# Shaping a nanobody against bacterial MafB

The target is the bacterial protein MafB, possibly a single domain of it. The site spans a helical stretch, several strands and neighboring loops.

Target sequence: MPEKTVVNQPVGLGSTGRTIPNNLNEKLAMEQALSNPAVGRSLDIPMTDSRWPASDGWVKMSQNINGIEIHYLRNTNTGAVDDFKFK

Starting nanobody: QVQLQESGGGLVQAGGSLRLSCAVSGSVSSLAQYGWYRQAPGKQREFVASIDRGGTPYYRDSVKGRFTISRDNAKNTVYLQMNSLKPEDTAVYYCNARSFSLDEGIIRDTYWGQGTQVTVSS

Predicted starting complex, target first:
Amino acid sequence: MPEKTVVNQPVGLGSTGRTIPNNLNEKLAMEQALSNPAVGRSLDIPMTDSRWPASDGWVKMSQNINGIEIHYLRNTNTGAVDDFKFK
Amino acid sequence: QVQLQESGGGLVQAGGSLRLSCAVSGSVSSLAQYGWYRQAPGKQREFVASIDRGGTPYYRDSVKGRFTISRDNAKNTVYLQMNSLKPEDTAVYYCNARSFSLDEGIIRDTYWGQGTQVTVSS
Repeated sequence: MPEKTVVNQPVGLGSTGRTIPNNLNEKLAMEQALSNPAVGRSLDIPMTDSRWPASDGWVKMSQNINGIEIHYLRNTNTGAVDDFKFK
Repeated sequence: QVQLQESGGGLVQAGGSLRLSCAVSGSVSSLAQYGWYRQAPGKQREFVASIDRGGTPYYRDSVKGRFTISRDNAKNTVYLQMNSLKPEDTAVYYCNARSFSLDEGIIRDTYWGQGTQVTVSS
């Protein structure tokens, strides 16, 4: 029986924000951002967390959905995403 | 739970072709990205190709133009077509999938297959 491994969102240097929605609107906004992360806007903010080096292709991303600001990371070389949070 | 099963590996001469398949089963609706990685003996596992939910492919520079990732949503299967194979492509190839779910916070899961050996002889 495979053991479920829950990988909690890391909080580290350069990573800030809340990951738990406060209400239904925030939950729906985050679900939308998770379903289509490529449509976000890249932010011109330096990557400072060594878990996601800019040299590997990581950039900061933003989506605003119904007034709810969501930030995350996207790797432009591999298409990977990580570190979703509310701002 | 998501399960990944690779197939299609084997021995091939340089310049030849192989098509790898990755059958995906289980709770597939939350999957955001599929990928292929490879690992040669004594080396770190390295990215080969990926395809996102929207169908956009990404490739390691050394395989661009030779490898093609694709997916068949009806069969829940991801493919890696490998052409113009070189001895340097010899490795165990792993399929992976990444999912995100919203529970008490955001939960990221990464699933790996068992791997399939690809050997390219000169």

All structures and binding effects here come from computation, not experiment. Residues are numbered sequentially along each chain, without an antibody numbering scheme. Each step makes replacements in the parent, the best nanobody so far, and is judged against it.

## Step 1

Q: What follows from Pro57→Thr in CDR2 with Arg98→Gly in CDR3? Pro57 has no stable contact, while Arg98 hydrogen-bonds to the backbone of target Val81.

A: Predicted affinity is about unchanged, and the parent stays. Neither new residue holds a contact, so the arginine's bond seems dispensable.

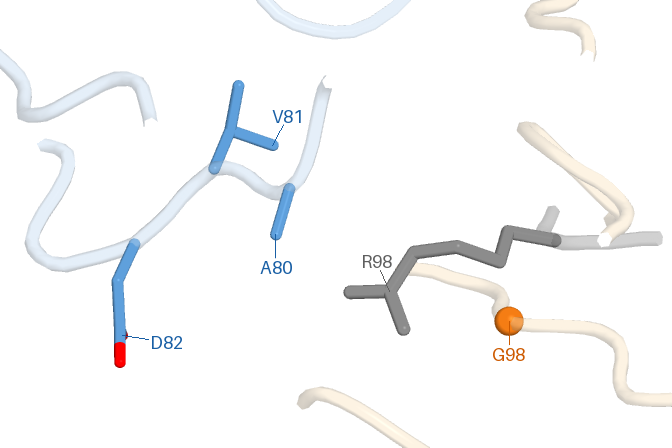
Arg98→Gly is shown near target Ala80, Val81 and Asp82, with the old side chain gray, the new residue orange and the target blue. These views use one predicted model apiece and draw its polar contacts as dashes; some don't hold up in repeat predictions, and the text doesn't count them.

## Step 2

Q: CDR3's Phe100 rests against target Leu34, Val81 and Phe84. What does Phe100→Lys do?

A: It is predicted to impair binding severely, leaving no reliable pose. Burying a charge among these hydrophobic side chains is probably costly.

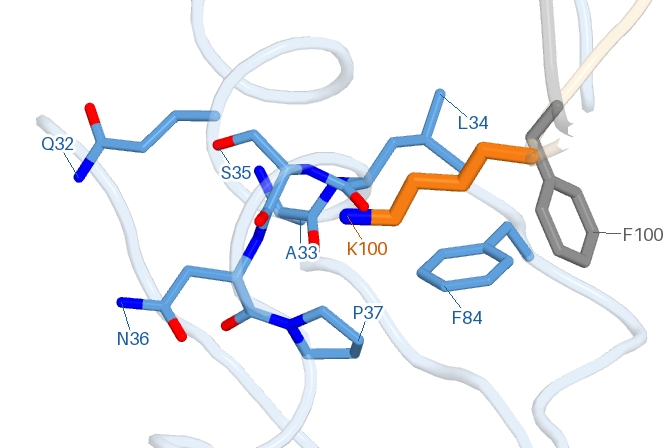
Phe100→Lys is overlaid on the parent's pose near target Leu34 and Phe84.

## Step 3

Q: How does Arg98→Gly fare alongside Glu104→Asp in CDR3? Arg98 bonds to target Val81, and Glu104 only grazes target Ile20.

A: The pair is predicted to be harmless but is not kept. Neither new residue engages the target steadily, suggesting that both old contacts contribute little.

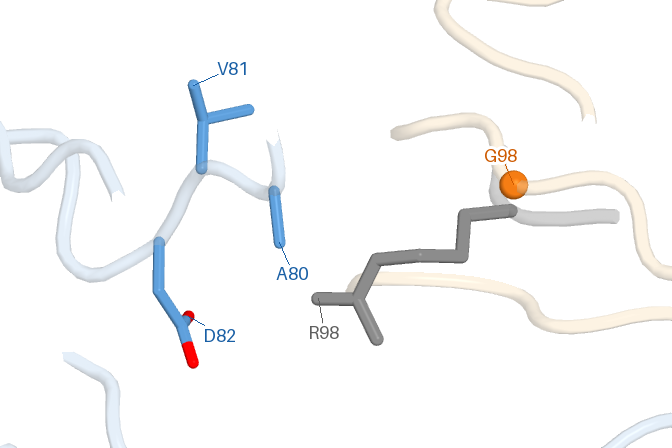
Arg98→Gly appears beside target Ala80, Val81 and Asp82.

## Step 4

Q: In CDR1, Gln33 hydrogen-bonds to the backbone of target Thr78 and Gly79. What comes of Gln33→Leu?

A: It outperforms the parent in silico and is carried forward. Leucine lies against target Gly79 and Ala80, small residues that may suit nonpolar packing better than hydrogen bonds that compete with water.

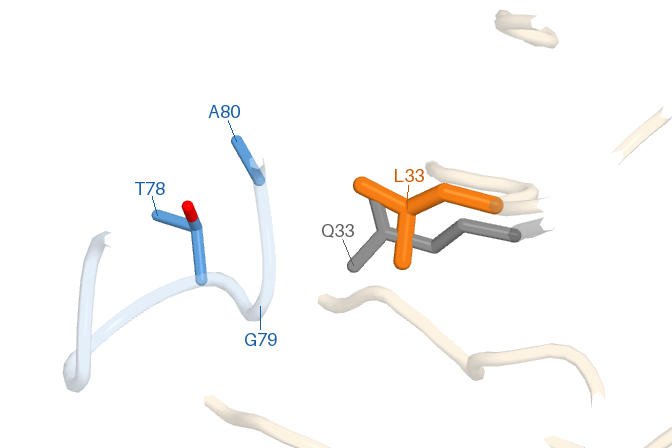
Gln33→Leu is shown with target Thr78, Gly79 and Ala80.

## Step 5

Q: What about Ile106→His with Thr110→Ile in CDR3? Ile106 contacts target Thr19, Met30 and Phe84, while Thr110 brushes target Thr5.

A: Predicted affinity decreases. In a shifted pose, His106 meets target Val11 and Asp83 and hydrogen-bonds to Asp82, while Ile110 meets target Val7. Binder Leu102 loses target Pro21 and Lys27, and binder Arg108 loses its salt bridge to target Asp82. These losses may outweigh the gains.

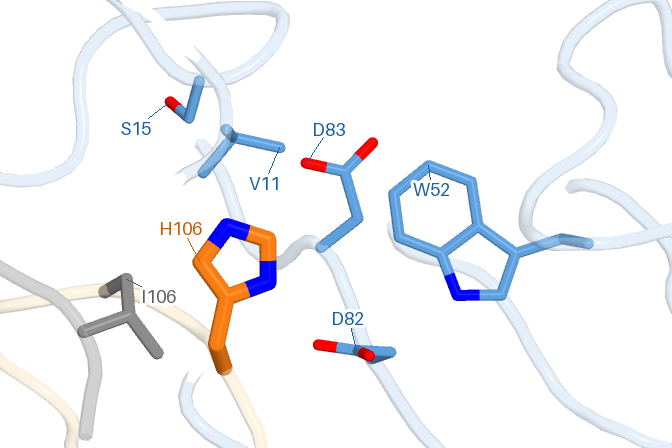
Ile106→His is shown near target Val11, Asp82 and Asp83, with the parent overlaid on the new pose.

## Step 6

Q: And Ile106→Glu alone, where isoleucine meets target Thr19, Met30 and Phe84?

A: The variant is far inferior by the score and cannot be placed with confidence. This largely nonpolar patch probably cannot repay the cost of stripping water from a carboxylate.

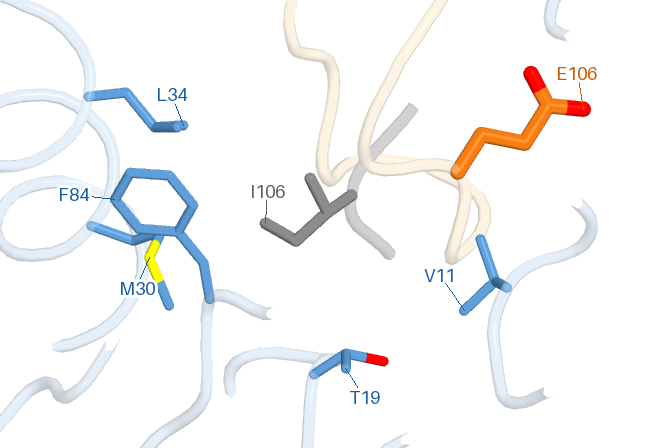
Ile106→Glu appears with target Thr19, Met30, Leu34 and Phe84.

## Step 7

Q: CDR1's Leu33 covers target Gly79 and Ala80. How does Leu33→Val compare?

A: It underperforms in silico. Valine, apparently too short, makes no lasting contact. Elsewhere, binder Leu31 and Arg98 gain contacts while Leu102 and Arg108 lose some.

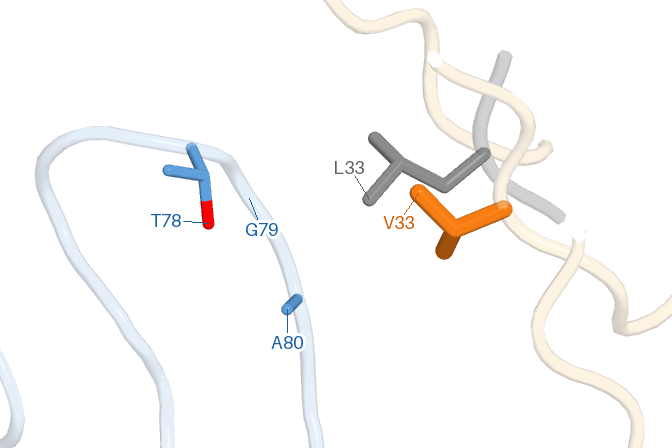
Leu33→Val is shown beside target Thr78, Gly79 and Ala80.

## Step 8

Q: What happens with Arg53→Glu in CDR2 and Asp109→Thr in CDR3? Arg53 hydrogen-bonds to the backbone of target Ser35, and Asp109 skims target Val6 and Val7.

A: Predicted affinity increases, and both replacements are kept. Glu53 sits against target Asn36 and Pro37 and bonds to the Ala38 backbone, while Thr109 hydrogen-bonds to target Asn8. Binder Ile106 trades target Thr19 for packing and a backbone bond with Val11, and binder Arg108 loses its backbone bond to target Val7. Either replacement, or both, could be responsible.

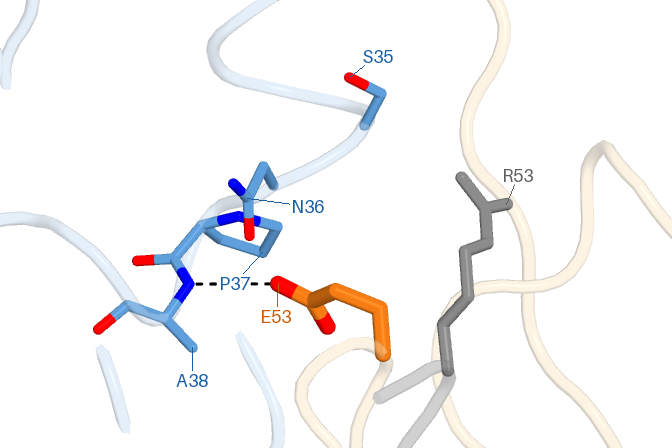
Arg53→Glu is shown along target Ser35 through Ala38.

## Step 9

Q: Binder Ile106 now touches target Val11, Met30, Leu34 and Phe84, and its neighbor Ile107 touches target Asn8 and Pro10. What do Ile106→Arg and Ile107→Phe bring?

A: They are predicted to be very harmful, with no dependable pose. Charge in the hydrophobic patch is a plausible cause, though the bulkier ring may contribute.

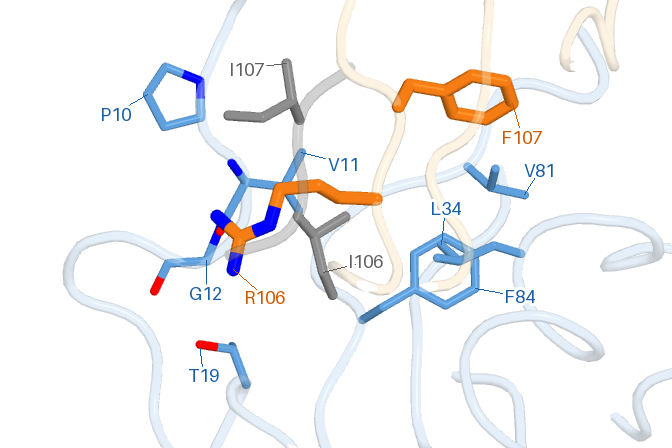
Ile106→Arg and Ile107→Phe are overlaid on the parent's pose near target Pro10, Val11 and Phe84.

## Step 10

Q: In CDR2, Ser50 bonds to the backbone of target Thr78, while Tyr58 bonds to target Arg74 and lies along Thr76 through Gly79. What of Ser50→His with Tyr58→Met?

A: Predicted affinity decreases sharply, and no convincing complex emerges. Histidine may crowd the target loop, and methionine lacks tyrosine's flat ring, but their effects cannot be separated.

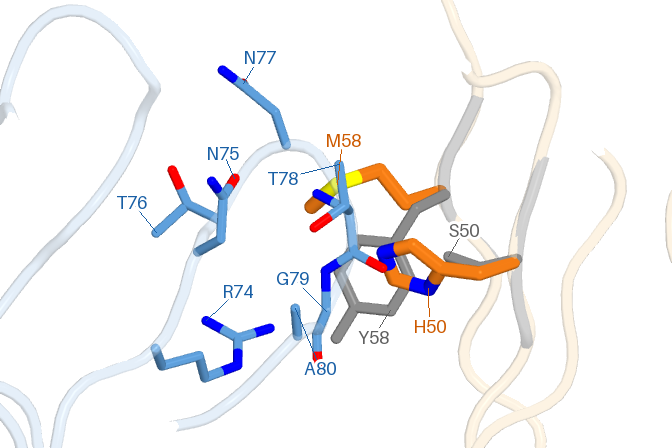
Ser50→His and Tyr58→Met are overlaid on the parent's pose near target Arg74 through Ala80.

## Step 11

Q: CDR3's Ile107 leans on target Asn8 and Pro10. What is the effect of Ile107→Leu?

A: The variant is inferior by the score. Leucine holds no steady contact, the pose moves, and binder Glu53 loses target Asn36, Pro37 and Ala38. Since the two residues are isomers, branching seems to matter.

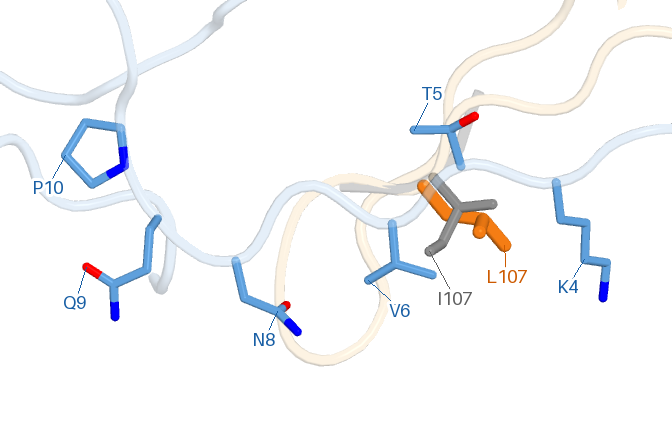
Ile107→Leu appears near target Asn8, Gln9 and Pro10.

## Step 12

Q: Where does Phe100→Gly lead, given that this CDR3 ring touches target Val11, Leu34, Val81 and Phe84?

A: It underperforms badly in silico, with no trustworthy pose. Glycine adds no charge, so losing the ring's packing may explain both this result and the lysine one.

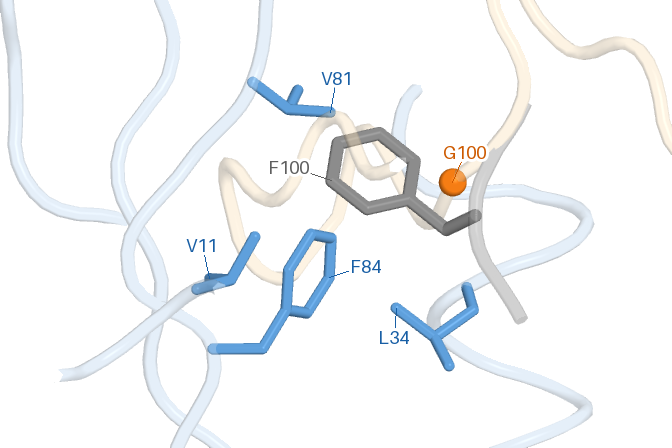
Phe100→Gly is overlaid on the parent's pose among target Val11, Leu34, Val81 and Phe84.

## Step 13

Q: How do Glu53→Asp and Tyr58→Gly fare in CDR2? Glu53 engages target Asn36 through Ala38, and Tyr58 engages target Arg74 and Thr76 through Gly79.

A: Together they are predicted to impair binding greatly, and placement becomes uncertain. Shorter reach and a missing ring could each contribute.

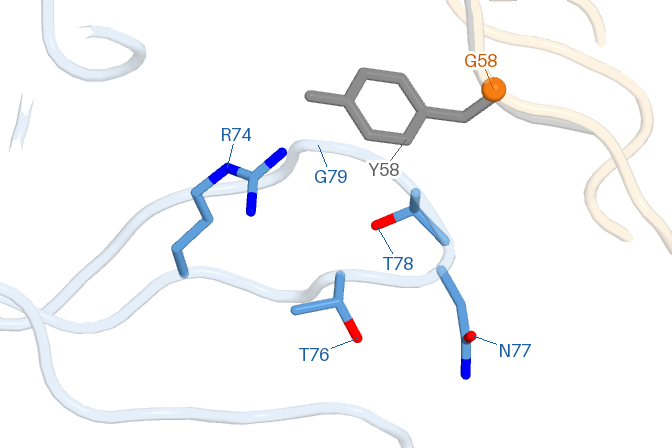
Tyr58→Gly is overlaid on the parent's pose near target Arg74 and Thr76 through Gly79.

## Step 14

Q: Binder Glu53 touches target Asn36 and Pro37 and bonds to the Ala38 backbone. What does Glu53→Leu change?

A: Predicted affinity decreases. Leucine only grazes target Ser35, probably because its side chain cannot accept the hydrogen bond that holds glutamate in place.

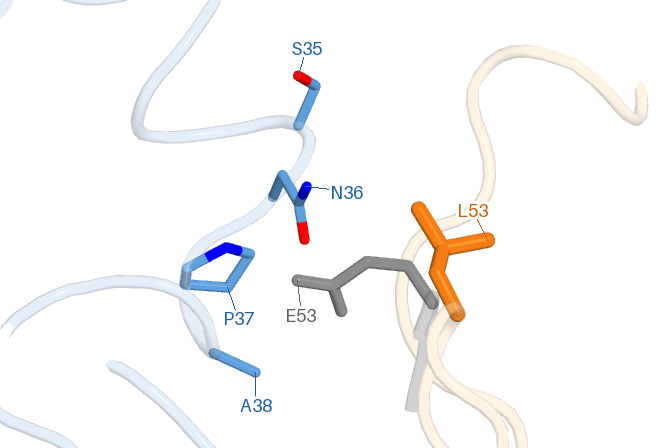
Glu53→Leu is shown along target Ser35 through Ala38.

## Step 15

Q: What results from Ile106→His with Thr110→Tyr? In CDR3, Ile106 fills the patch around target Met30 and pairs backbones with Val11, while Thr110 pairs backbones with target Val7.

A: This variant is far inferior by the score and has no credible pose. Both His106 variants lose ground, hinting at a poor fit for the polar ring, though neither isolates it.

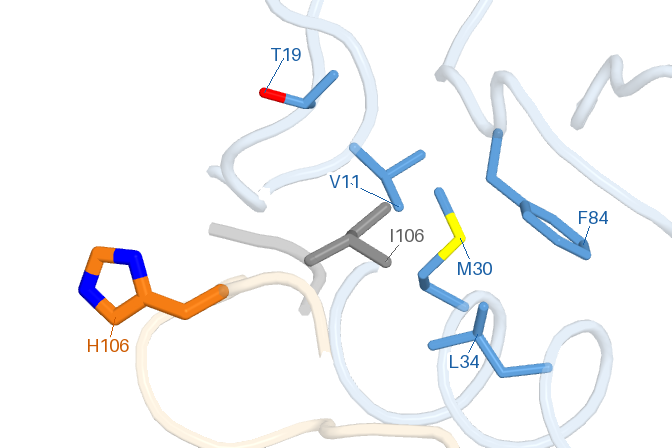
Ile106→His is overlaid on the parent's pose near target Val11, Met30 and Phe84.

## Step 16

Q: CDR3's Leu102 contacts target Pro21, Lys27, Met30 and Glu31, beside the patch that Ile106 fills. What about Leu102→Lys with Ile106→Phe?

A: The pair is predicted to be strongly harmful, leaving the pose unresolved. Lysine may disrupt packing on the helix, or phenylalanine may overfill the patch.

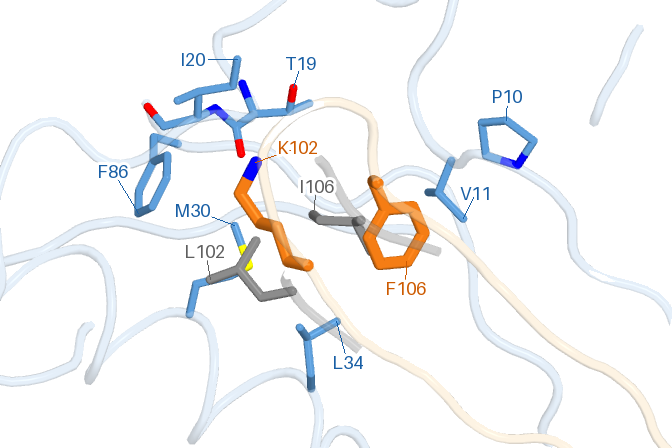
Leu102→Lys and Ile106→Phe are overlaid on the parent's pose near target Val11, Met30 and Leu34.

## Step 17

Q: Binder Tyr58 bonds to target Arg74 and covers Thr76 through Gly79. How does Tyr58→Ser do alone?

A: Predicted affinity decreases steeply, with no reliable placement. Serine keeps a hydroxyl, so the ring's surface and reach appear to be what count.

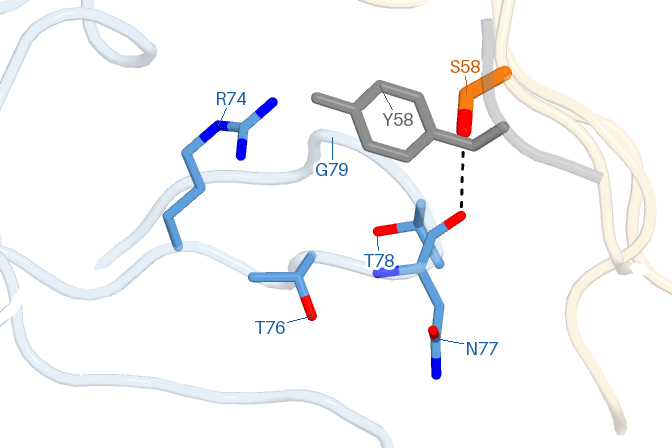
Tyr58→Ser appears with target Arg74 and Thr76 through Gly79.

## Step 18

Q: Ala32 in CDR1 has no stable target contact. What does Ala32→Ile do?

A: It outperforms the parent by a wide margin in silico and takes its place. Isoleucine reaches target Ser35 and Pro37, probably filling space that alanine leaves empty.

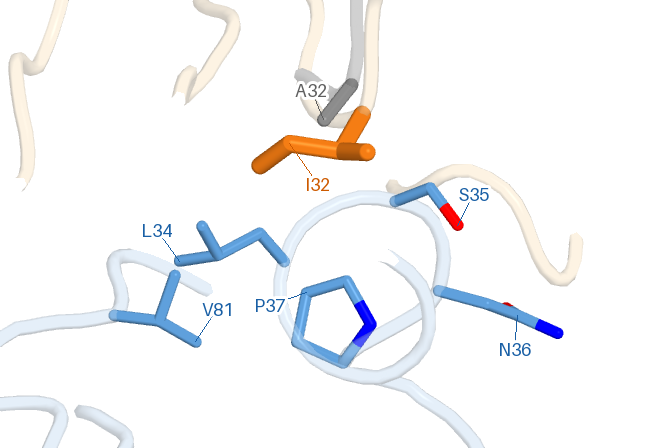
Ala32→Ile is shown near target Leu34, Ser35 and Pro37.

## Step 19

Q: CDR3's Arg98 now just brushes target Ala80. What does Arg98→Gly do by itself?

A: It roughly ties by the score, so the parent stays. Glycine makes no steady contact. Binder Trp112 gains target Glu3, while binder Tyr94, Phe100 and Ile106 shed some contact. The arginine again seems optional.

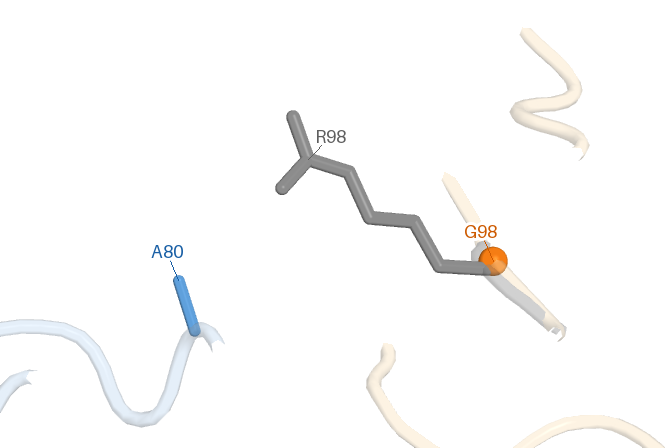
Arg98→Gly is shown beside target Ala80.

## What MafB asks of a binder

The best design comes from step 18 and carries Ala32→Ile, Gln33→Leu, Arg53→Glu and Asp109→Thr. It far outperforms the start in silico, with a confidently predicted interface.

Final nanobody: QVQLQESGGGLVQAGGSLRLSCAVSGSVSSLILYGWYRQAPGKQREFVASIDEGGTPYYRDSVKGRFTISRDNAKNTVYLQMNSLKPEDTAVYYCNARSFSLDEGIIRTTYWGQGTQVTVSS

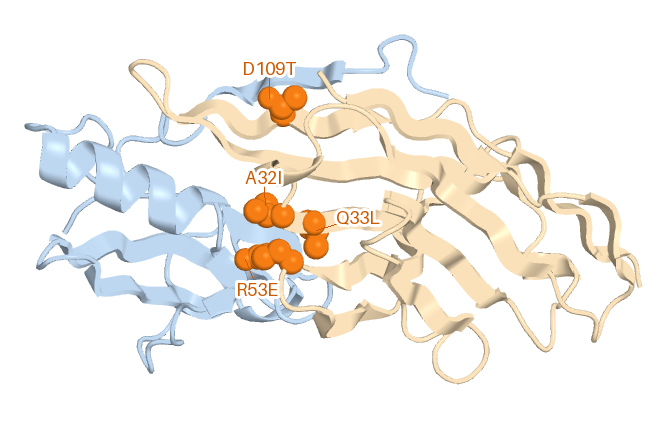
The final complex shows the target in pale blue and the binder in pale orange, with side chains changed from the start as orange spheres.

The predictions favor a hydrophobic CDR3 core, with aromatic Phe100 and aliphatic Ile106 against target Val11, Leu34 and Phe84, and Leu102 on the nearby helix. The binder's Ile106 through Trp112 run along target Thr5 through Val11 with backbone hydrogen bonds, and position 107 prefers isoleucine to leucine.

Around that core, they favor Tyr58's ring on the target's Thr76 to Gly79 turn and a hydrogen-bond acceptor, Glu53, at target Ala38. CDR1 does best with nonpolar side chains of sufficient reach: Ile32 for target Ser35 and Pro37, and Leu33 for target Gly79 and Ala80. Binder Arg98 appears expendable.

In the binder, the predictions argue against charge at 100 or 106, removing the rings at 58 or 100, shortening Leu33, and giving up Glu53's hydrogen bond for a leucine.